Swapping interface residues in an antibody Fv against human ARHGEF33

The starting design was an antibody Fv modelled against a largely helical surface of human Rho guanine nucleotide exchange factor 33 (ARHGEF33). Every structure and binding outcome here is a prediction from a modelled interface, not a measurement.

Target sequence: KRQTVALELLESERKYVINISLILKIKATFQGSDGKRNSKERSLFPGSLRYLVQQHLDLLHALQERVLKWPRQGVLGDLFLKLTNDENNFLDYYVAYLRDLPECISLVHVVVLKEGDEEIKSDIYTLFFHIVQRIPEYLIHLQNVLKFTEQEHPDYYLLLVCVQRLRVFISHYTLL

Starting design: VH: QVQLVESGGGVVQPGRSLRLSCTASGFTFSSYYMHWVRQAPAKGLEWVADISYDGRYKQYADSVKGRFTFSRDNSQDTLYLQLNSLRPEDTAVYYCARDSLYETGDDAFDIWGQGTMVTVSS VL: AIRMTQSPSSFSASTGDRVTITCRASQDIDNYVAWYQQKSGKAPKFLIYAASTLQSGVPSRFSGSGSGTDFTLTINSLQSEDFATYYCQQYYSYPYTFGQGTRVEIT

Folding the sequences together gives this model.
């Protein structure tokens, strides 16, 4: 049952990473345009975006290696401890993302309305929101893994620490 | 083995059409942006077009916009480039290339095919 | 479109030489630069991304540097298999563009 929930996490991460990688391509559409649409990069998209996408990609690759070659006592907690530890700055970059996002949404609204493309505007907002929701989604996934993890399992206390870190982060920065 | 194989090149008169194909193997094709890049004889590389992993987003170089159409069939792991209203300046080797975004987080071209030659002459 | 200008266009070198190729962008493109090696009759080979990050499997004698508008590819000790044409490429914005190429020839 742990393996089934771990596979769900892997598939969820695969879909998420593929989906959010679009935002970097969309960003390239708005950068460096010849005179018609010359907006500054840092204004339309959060500055931490490239770093966050890279971190999610690194997690995906680690999950693929771990989950597809699932050992008898498969461990996931070490991956999320690495992701969320102080040296990685991952959560700090999420804080920066959340703080930048309102201004970015406002500017995208103005710029895209001038271009008249409702579909691309909707896609940008959807992608921005997916990134916001991913930390709560990780919490849910790890809680499900923990649910099927016996206390004597090597992953038990690793997952407890991860879940607590994510809970604290969410309570501090969801605000609303 | 990760591999890309182009086909469909040939010699055609100006104003005619060709359809290029690129077949992928050895990787999860539906996860990657894909590109066409061309190289005229004894010249440098020119980016032509790209297509998103799901086929929804497409970008074209100005020199081909309105004449070329990029598409993909993820069930057959195949790319298509429809070349319409061909001009002598479209003469080139056409490469398909895999975007490295899903591998590296950056939009370089990490896997290339061998190329297929398109010659447009009167 | 962002113009990428390489220099030199070509030059001759001997095995063991230190080779430096430069690439200049027509605007600030941060570090959104890749480098490729192309041998005659072959497809390009991916060497470097993000201006300075070596792709897996690329020999450590290759290095890249730069940010903003000026970028360099360095081959620290040229080997016989390194005689080829080298291209820089920007992926900062559409359309993606390449430099015109630098051909490294045997003396």
């Amino acid at each position: 049952k742990r393996q089934t929930v771990a596979l769900e996490l892997l598939e969820s991460e695969r879909k998420y990473v593929i989906n959010i990688s679009l935002i970097l391509k969309i960003k390239a559409t708005f950068q460096g345009s010849d005179g018609k649409r010359n907006s500054k990069e840092r204004s339309l998209f959060p500055g931490s975006l490239r770093y966050l996408v890279q971190q999610h990609l690194d997690l995906l690759h680690a999950l693929q290696e771990r989950v597809l070659k699932w050992p008898r006592q498969g461990v996931l907690g070490d991956l999320f401890l690495k992701l969320t530890n102080d040296e990685n700055n991952f959560l700090d970059y999420y804080v920066a993302y959340l703080r930048d996002l309102p201004e970015c949404i406002s500017l995208v609204h103005v710029v895209v309305l001038k271009e008249g493309d409702e579909e691309i505007k909707s896609d940008i907002y959807t992608l921005f929101f997916h990134i916001v929701q991913r930390i709560p989604e990780y919490l849910i996934h790890l809680q499900n893994v923990l649910k099927f993890t016996e206390q004597e399992h090597p992953d038990y206390y690793l997952l407890l620490v991860c879940v607590q870190r994510l809970r604290v982060f969410i309570s501090h920065y969801t605000l609303l | 083995q990760v591999q890309l194989v182009e086909s469909g090149g040939g010699v055609v008169q100006p104003g005619r059409s060709l359809r290029l194909s690129c077949t992928a193997s050895g990787f999860t094709f539906s996860s990657y942006y894909m590109h066409w890049v061309r190289q005229a004889p004894a010249k440098g590389l020119e980016w032509v077009a790209d297509i998103s992993y799901d086929g929804r987003y497409k970008q074209y170089a100005d020199s081909v916009k309105g004449r070329f159409t990029f598409s993909r069939d993820n069930s057959q792991d195949t790319l298509y480039l429809q070349l319409n209203s061909l001009r002598p300046e479209d003469t080139a080797v056409y490469y398909c290339a895999r975007d490295s975004l899903y591998e590296t987080g950056d939009d370089a071209f990490d896997i290339w095919g061998q190329g297929t030659m398109v010659t447009v002459s009167s | 479109a962002i113009r990428m200008t390489q220099s030199p266009s070509s030059f001759s070198a001997s095995t063991g030489d230190r080779v430096t190729i430069t690439c200049r962008a027509s605007q600030d493109i941060d570090n959104y630069v890749a480098w490729y090696q192309q041998k005659s009759g072959k497809a390009p080979k991916f060497l470097i991304y993000a201006a300075s990050t070596l792709q897996s499997g690329v020999p450590s004698r290759f290095s890249g540097s730069g940010s903003g508008t000026d970028f360099t590819l360095t081959i620290n000790s040229l080997q016989s298999e390194d005689f080829a044409t080298y291209y820089c490429q920007q992926y900062y914005s559409y359309p993606y563009t390449f430099g015109q190429g630098t051909r490294v020839e045997i003396t």

Numbering runs sequentially along each chain, without an antibody scheme. Target Lys25 sat at the centre of the site, salt-bridged to heavy Asp50, Asp99 and Asp107. Heavy-chain tyrosines covered target Ile18 and Leu22, while the light chain reached target Ala28, Gln31 and Arg50. Each trial was compared with the parent sequence, meaning the best design up to that point.

Trial 1 was heavy Y53W, at a CDR-H2 tyrosine resting on target Ile18 and Leu22. Judged against the parent sequence, the variant's predicted hold was neither firmer nor looser. Tryptophan kept only Ile18, so the larger ring apparently offered nothing extra.

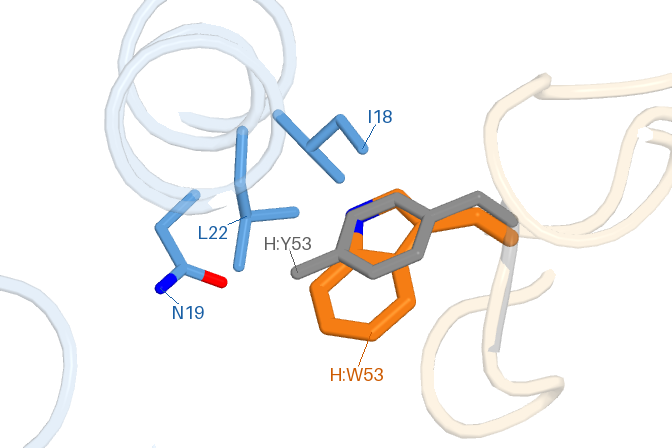
Heavy Y53W beside target Ile18, Asn19 and Leu22, with the old side chain gray, the new one orange and target residues blue. In every panel, a dashed line is a polar contact in that particular model; some don't hold up in repeat predictions, and the text doesn't count them.

Trial 2 replaced the same tyrosine with leucine. With heavy Y53L, the modelled association seemed to deteriorate. Leucine only grazed target Ile18, and light-chain hydrogen bonds to target Lys25 and Ala28 disappeared. Poorer cover of the hydrophobic patch was a plausible cause.

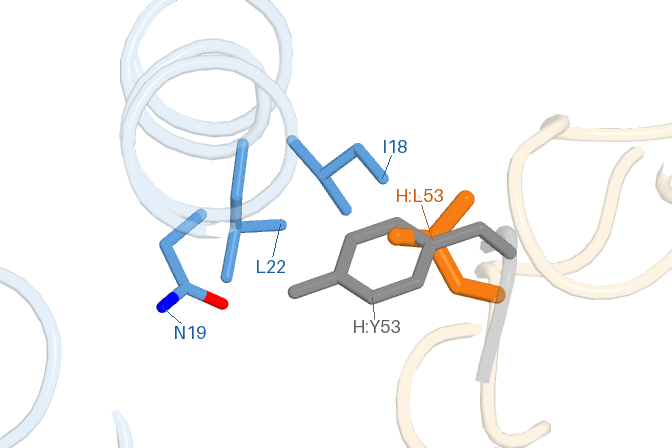
Heavy Y53L with target Ile18, Asn19 and Leu22.

Trial 3 was light Y32W, where the CDR-L1 tyrosine lay against target Arg50. In this variant, predicted recognition of the target was poorer. Tryptophan still met Arg50, so the local contacts did not explain the result. Farther away, heavy Tyr33 lost target Leu22, and the hold on target Asp123 thinned.

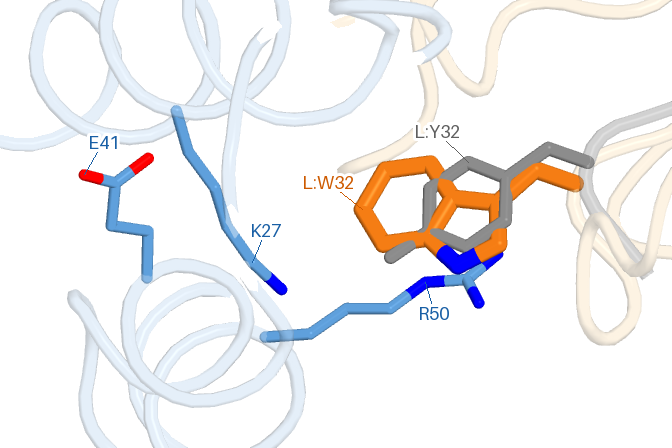
Light Y32W with target Lys27, Glu41 and Arg50.

Trial 4 was heavy Y33W, at a CDR-H1 tyrosine touching target Leu22 and Lys25. Following the swap, computed binding was enhanced, and the variant became the parent sequence. Tryptophan kept both partners, and heavy Arg56 gained a salt bridge to target Glu119. The broader ring may have better covered the leucine and the lysine's hydrocarbon stem.

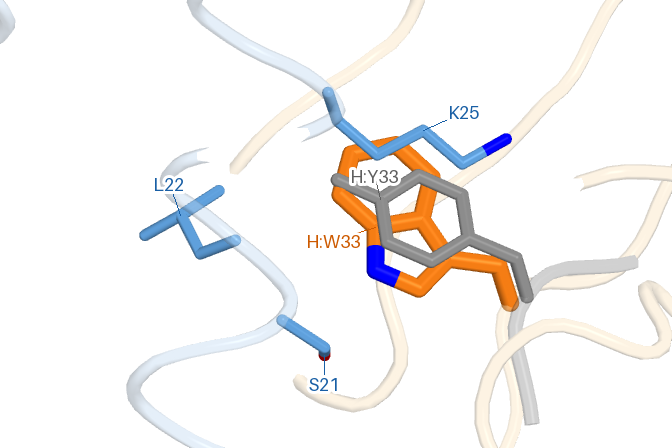
Heavy Y33W with target Ser21, Leu22 and Lys25.

Trial 5 tried heavy Y102Q/E103S in CDR-H3. The tyrosine had contacted target Val17, Ile18 and Leu60, while the glutamate only skimmed Leu57 and His61. Binding held steady, per the model, and the parent sequence stayed. Glutamine retained target Ile18 and the backbone hydrogen bond to His61, and added a bond to Ser21 that perhaps offset the lost packing.

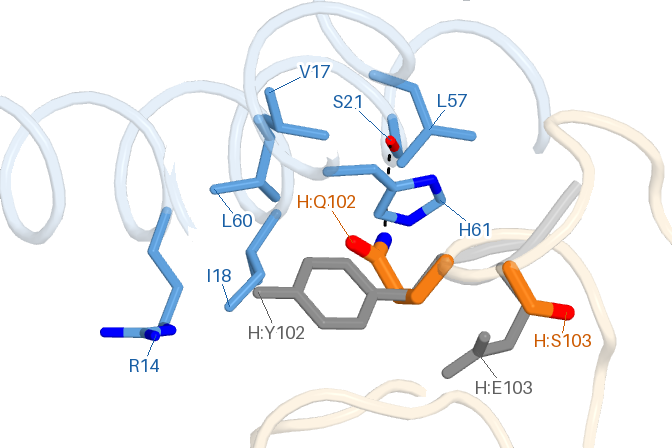
Heavy Y102Q/E103S with target Val17, Ile18, Ser21, Leu60 and His61.

Trial 6 paired heavy Y57N with light Y32Q. Heavy Tyr57 had touched target Leu22, Ile26 and Ile120 and hydrogen-bonded to Asp123, and light Tyr32 had leaned on target Arg50. Compared with the parent sequence, the variant showed no change in predicted affinity and was set aside. Asparagine kept only Leu22, and glutamine kept Arg50. New heavy-chain hydrogen bonds to target Ser21, His61 and Gln64 may have compensated for the lost packing and the lost salt bridges of heavy Arg56.

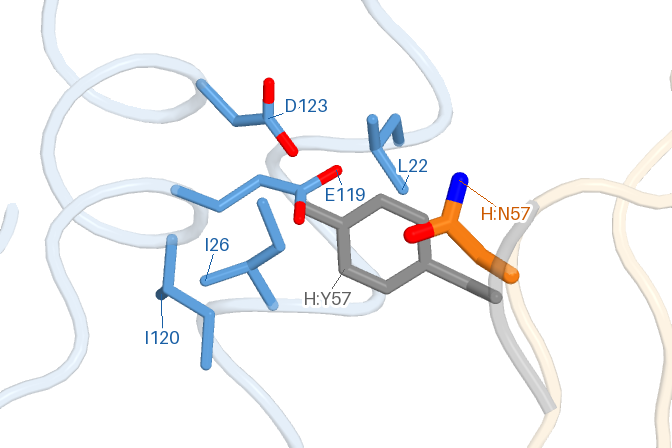
Heavy Y57N with target Leu22, Ile26, Glu119, Ile120 and Asp123.

Trial 7 was heavy W33Y/L101F. The tryptophan had covered target Leu22 and Lys25, and the CDR-H3 leucine had touched Ser21 and Lys25. The predicted hold was slightly firmer, making this the new parent sequence. The restored tyrosine kept the tryptophan's partners, while phenylalanine reached target Val17, Ser21, Leu24 and Val53. Since reverting heavy position 33 simply undid trial 4, the gain probably came from the phenyl ring meeting that mostly nonpolar patch.

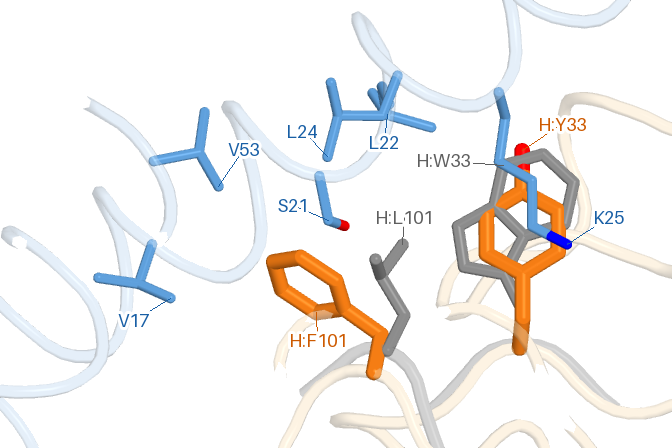
Heavy W33Y/L101F with target Val17, Ser21, Leu22, Leu24, Lys25 and Val53.

Trial 8 was heavy D99Y/Y102W/T104Q/G105N, all in CDR-H3. The aspartate had paired with target Lys25, the tyrosine had engaged Ile18, Leu60, His61 and Gln64, and the threonine and glycine had brushed Gln54 and Leu57. With these swaps, the modelled association seemed to deteriorate sharply. Heavy Tyr99 touched target Lys25 without a salt bridge, and heavy Trp102 shifted to target Ser21 and Lys25. The glutamine met target His61, while the asparagine found no steady partner. Heavy Phe101 also left target Val17, Ser21 and Val53. Lost charge pairing and a rearranged loop were likely causes, though no single swap could be blamed.

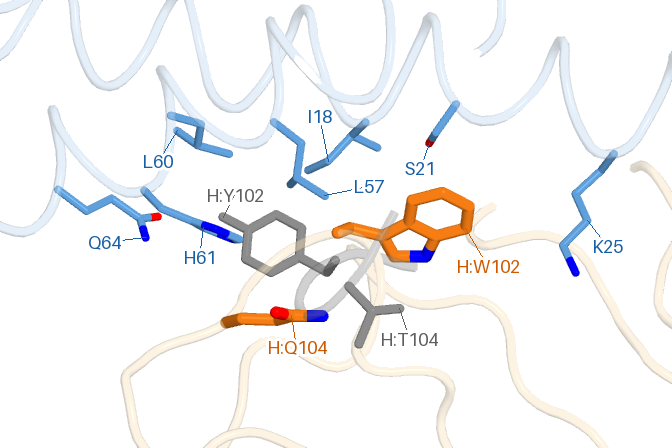
Heavy Y102W/T104Q with target Ile18, Ser21, Lys25, Leu60, His61 and Gln64.

Trial 9 combined heavy Y33L/H35Q/D106Q with light S93W. The tyrosine had covered target Leu22 and Lys25, the histidine had grazed Lys25, the aspartate had paired with Arg50, and the CDR-L3 serine had touched Gln31. Predicted recognition was slightly poorer. Leucine lost target Leu22, heavy Gln35 stayed marginal, and heavy Gln106 replaced the salt bridge with a hydrogen bond. Light Trp93 spread across target Lys27, Ala28, Phe30, Gln31 and Asp34, but light Tyr92 lost its hold on target Gln31. Together, the losses may have outweighed the added surface.

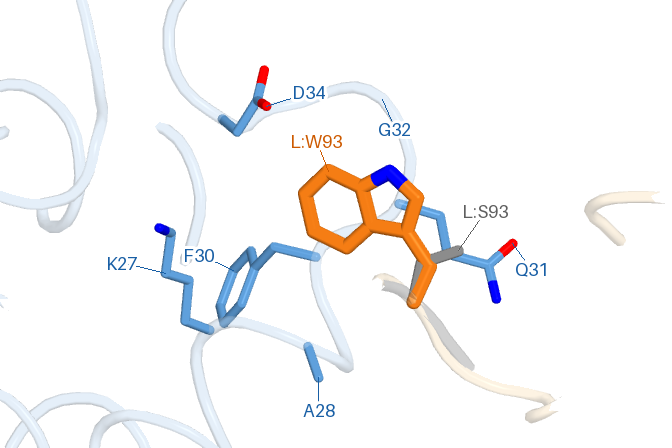
Light S93W with target Lys27, Ala28, Phe30, Gln31 and Asp34.

Trial 10 combined heavy S31Y/Y33W/D54E/Q59Y with light Y32W. On the heavy chain, the serine had touched target Ile18, the tyrosine had covered Leu22 and Lys25, the aspartate had no steady partner, and the glutamine had skimmed Thr29. The light tyrosine had rested on target Arg50. Following these swaps, computed binding was enhanced, and all were carried forward.

Heavy Tyr31 kept target Ile18 and added packing and a hydrogen bond with Arg14. Heavy Trp33 added a hydrogen bond to target Ser21, and heavy Tyr59 settled against target Thr29. Heavy Glu54 stayed free, and light Trp32 still met target Arg50. Larger aromatics plausibly extended the interface, but the credit could not be divided, and light Y32W alone had fared worse earlier.

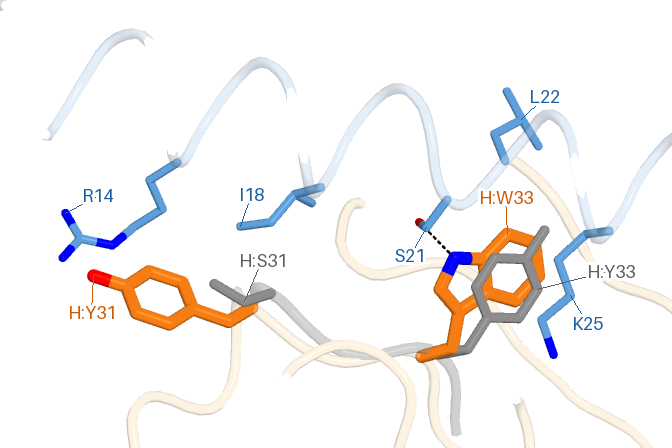
Heavy S31Y/Y33W with target Arg14, Ile18, Ser21, Leu22 and Lys25.

Trial 11 tried heavy E54D with light D28G/D30R. Of the old residues, only light Asp30 had even brushed the target, at Arg50. Binding held steady, per the model, and the swaps were not kept. Glycine grazed target Asp34, while the others made no lasting contact, suggesting that these positions were peripheral.

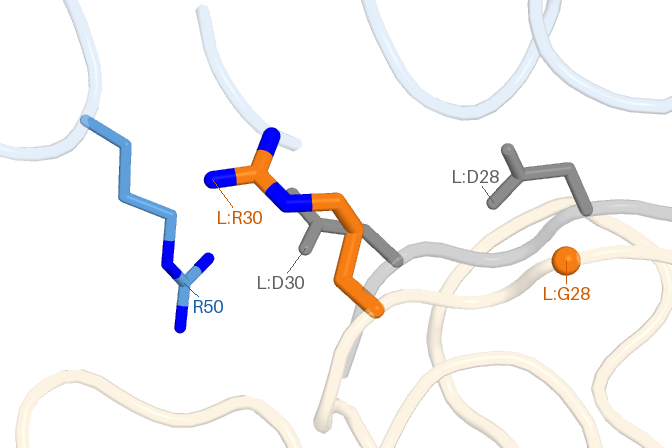
Light D28G/D30R with target Arg50.

Trial 12 paired heavy E54D, at that contact-free position, with light Y96W, whose CDR-L3 tyrosine had hydrogen-bonded to target Lys25. The variant showed no change in expected affinity, so the parent sequence stood. Tryptophan lay against target Lys25 and Ala28, while heavy Asp50 lost its salt bridge, perhaps an even trade of polar contacts for packing.

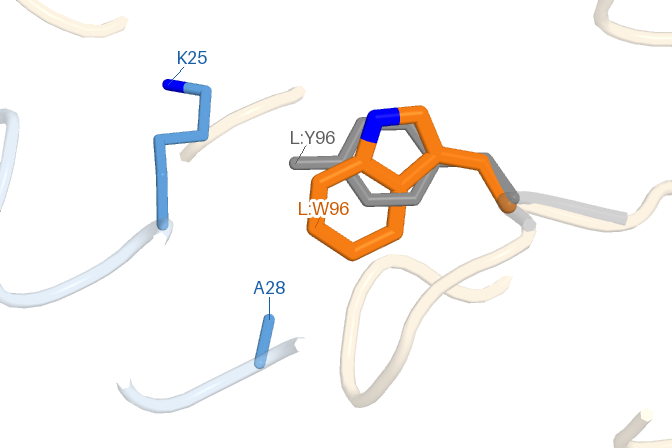
Light Y96W with target Lys25 and Ala28.

Trial 13 was heavy W33Y/Y53T/Y57V. Between them, these aromatics had engaged target Ile18, Asn19, Ser21, Leu22, Lys25 and Asp123. The predicted hold was neither firmer nor looser, and nothing was carried forward. Their hydrogen bonds vanished, but tyrosine kept Leu22 and Lys25, threonine kept Ile18, and valine kept Leu22. That remaining cover may have sufficed, since threonine maintained the Ile18 packing that leucine had largely lost in trial 2.

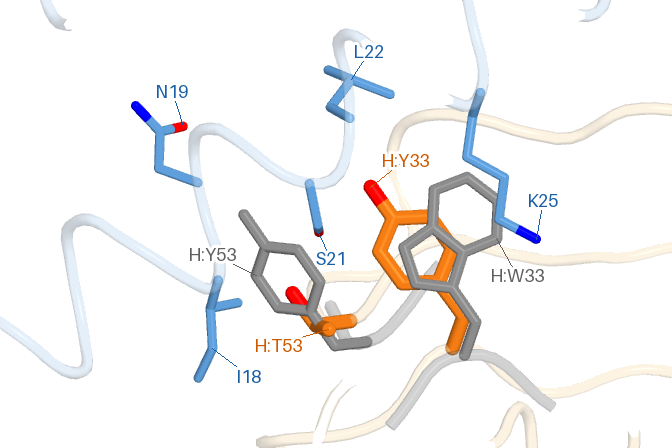
Heavy W33Y/Y53T with target Ile18, Asn19, Ser21, Leu22 and Lys25.

Trial 14 was light N31Y, at a CDR-L1 asparagine hydrogen-bonded to target Arg50. Following the swap, predicted binding was unaltered, and the parent sequence stayed. Tyrosine found no steady partner, but the backbone of heavy Gly105 bonded to that arginine, possibly standing in.

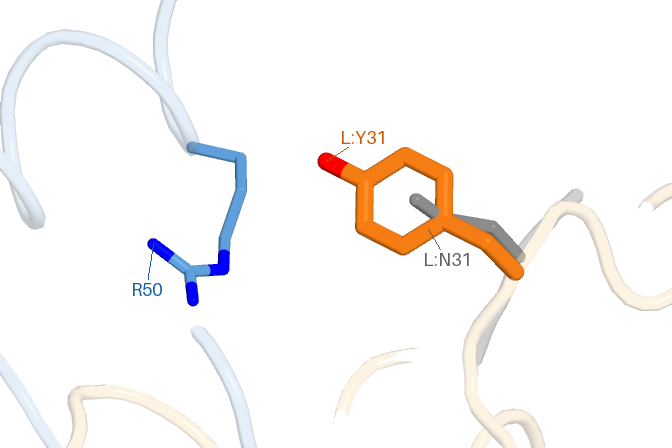
Light N31Y with target Arg50.

The best design came from trial 10 and was predicted to bind far better than the start. It carried heavy S31Y/Y33W/D54E/Q59Y/L101F and light Y32W.

Final design: VH: QVQLVESGGGVVQPGRSLRLSCTASGFTFSYYWMHWVRQAPAKGLEWVADISYEGRYKYYADSVKGRFTFSRDNSQDTLYLQLNSLRPEDTAVYYCARDSFYETGDDAFDIWGQGTMVTVSS VL: AIRMTQSPSSFSASTGDRVTITCRASQDIDNWVAWYQQKSGKAPKFLIYAASTLQSGVPSRFSGSGSGTDFTLTINSLQSEDFATYYCQQYYSYPYTFGQGTRVEIT

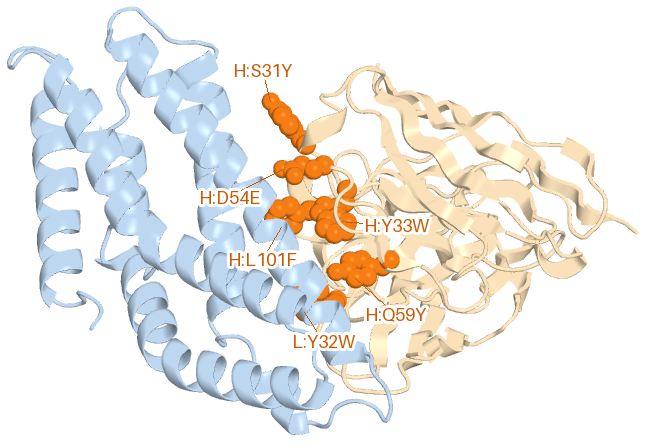
The whole final complex, with the target pale blue, the binder pale orange and side chains that differ from the start as orange spheres.

Overall, the predictions favored acidic side chains around target Lys25, surrounded by aromatic cover. That meant keeping heavy Asp99 and Asp107, with phenylalanine at heavy 101 against target Val17 and Val53, and an aromatic, preferably tryptophan, at heavy 33 over target Leu22. Tyrosines at heavy 31 and 59, reaching target Arg14 and Thr29, were favored only as part of a group. Heavy 53 seemed to need contact with target Ile18 more than it needed a ring, while heavy 57 and light 28, 30 and 31 were tolerant.

The predictions argued against leucine at heavy 53 and against light Y32W on its own. They also disfavored the combinations that removed the charge at heavy 99 or at heavy 106, the partner of target Arg50, especially the one that pulled CDR-H3 off its hydrophobic patch.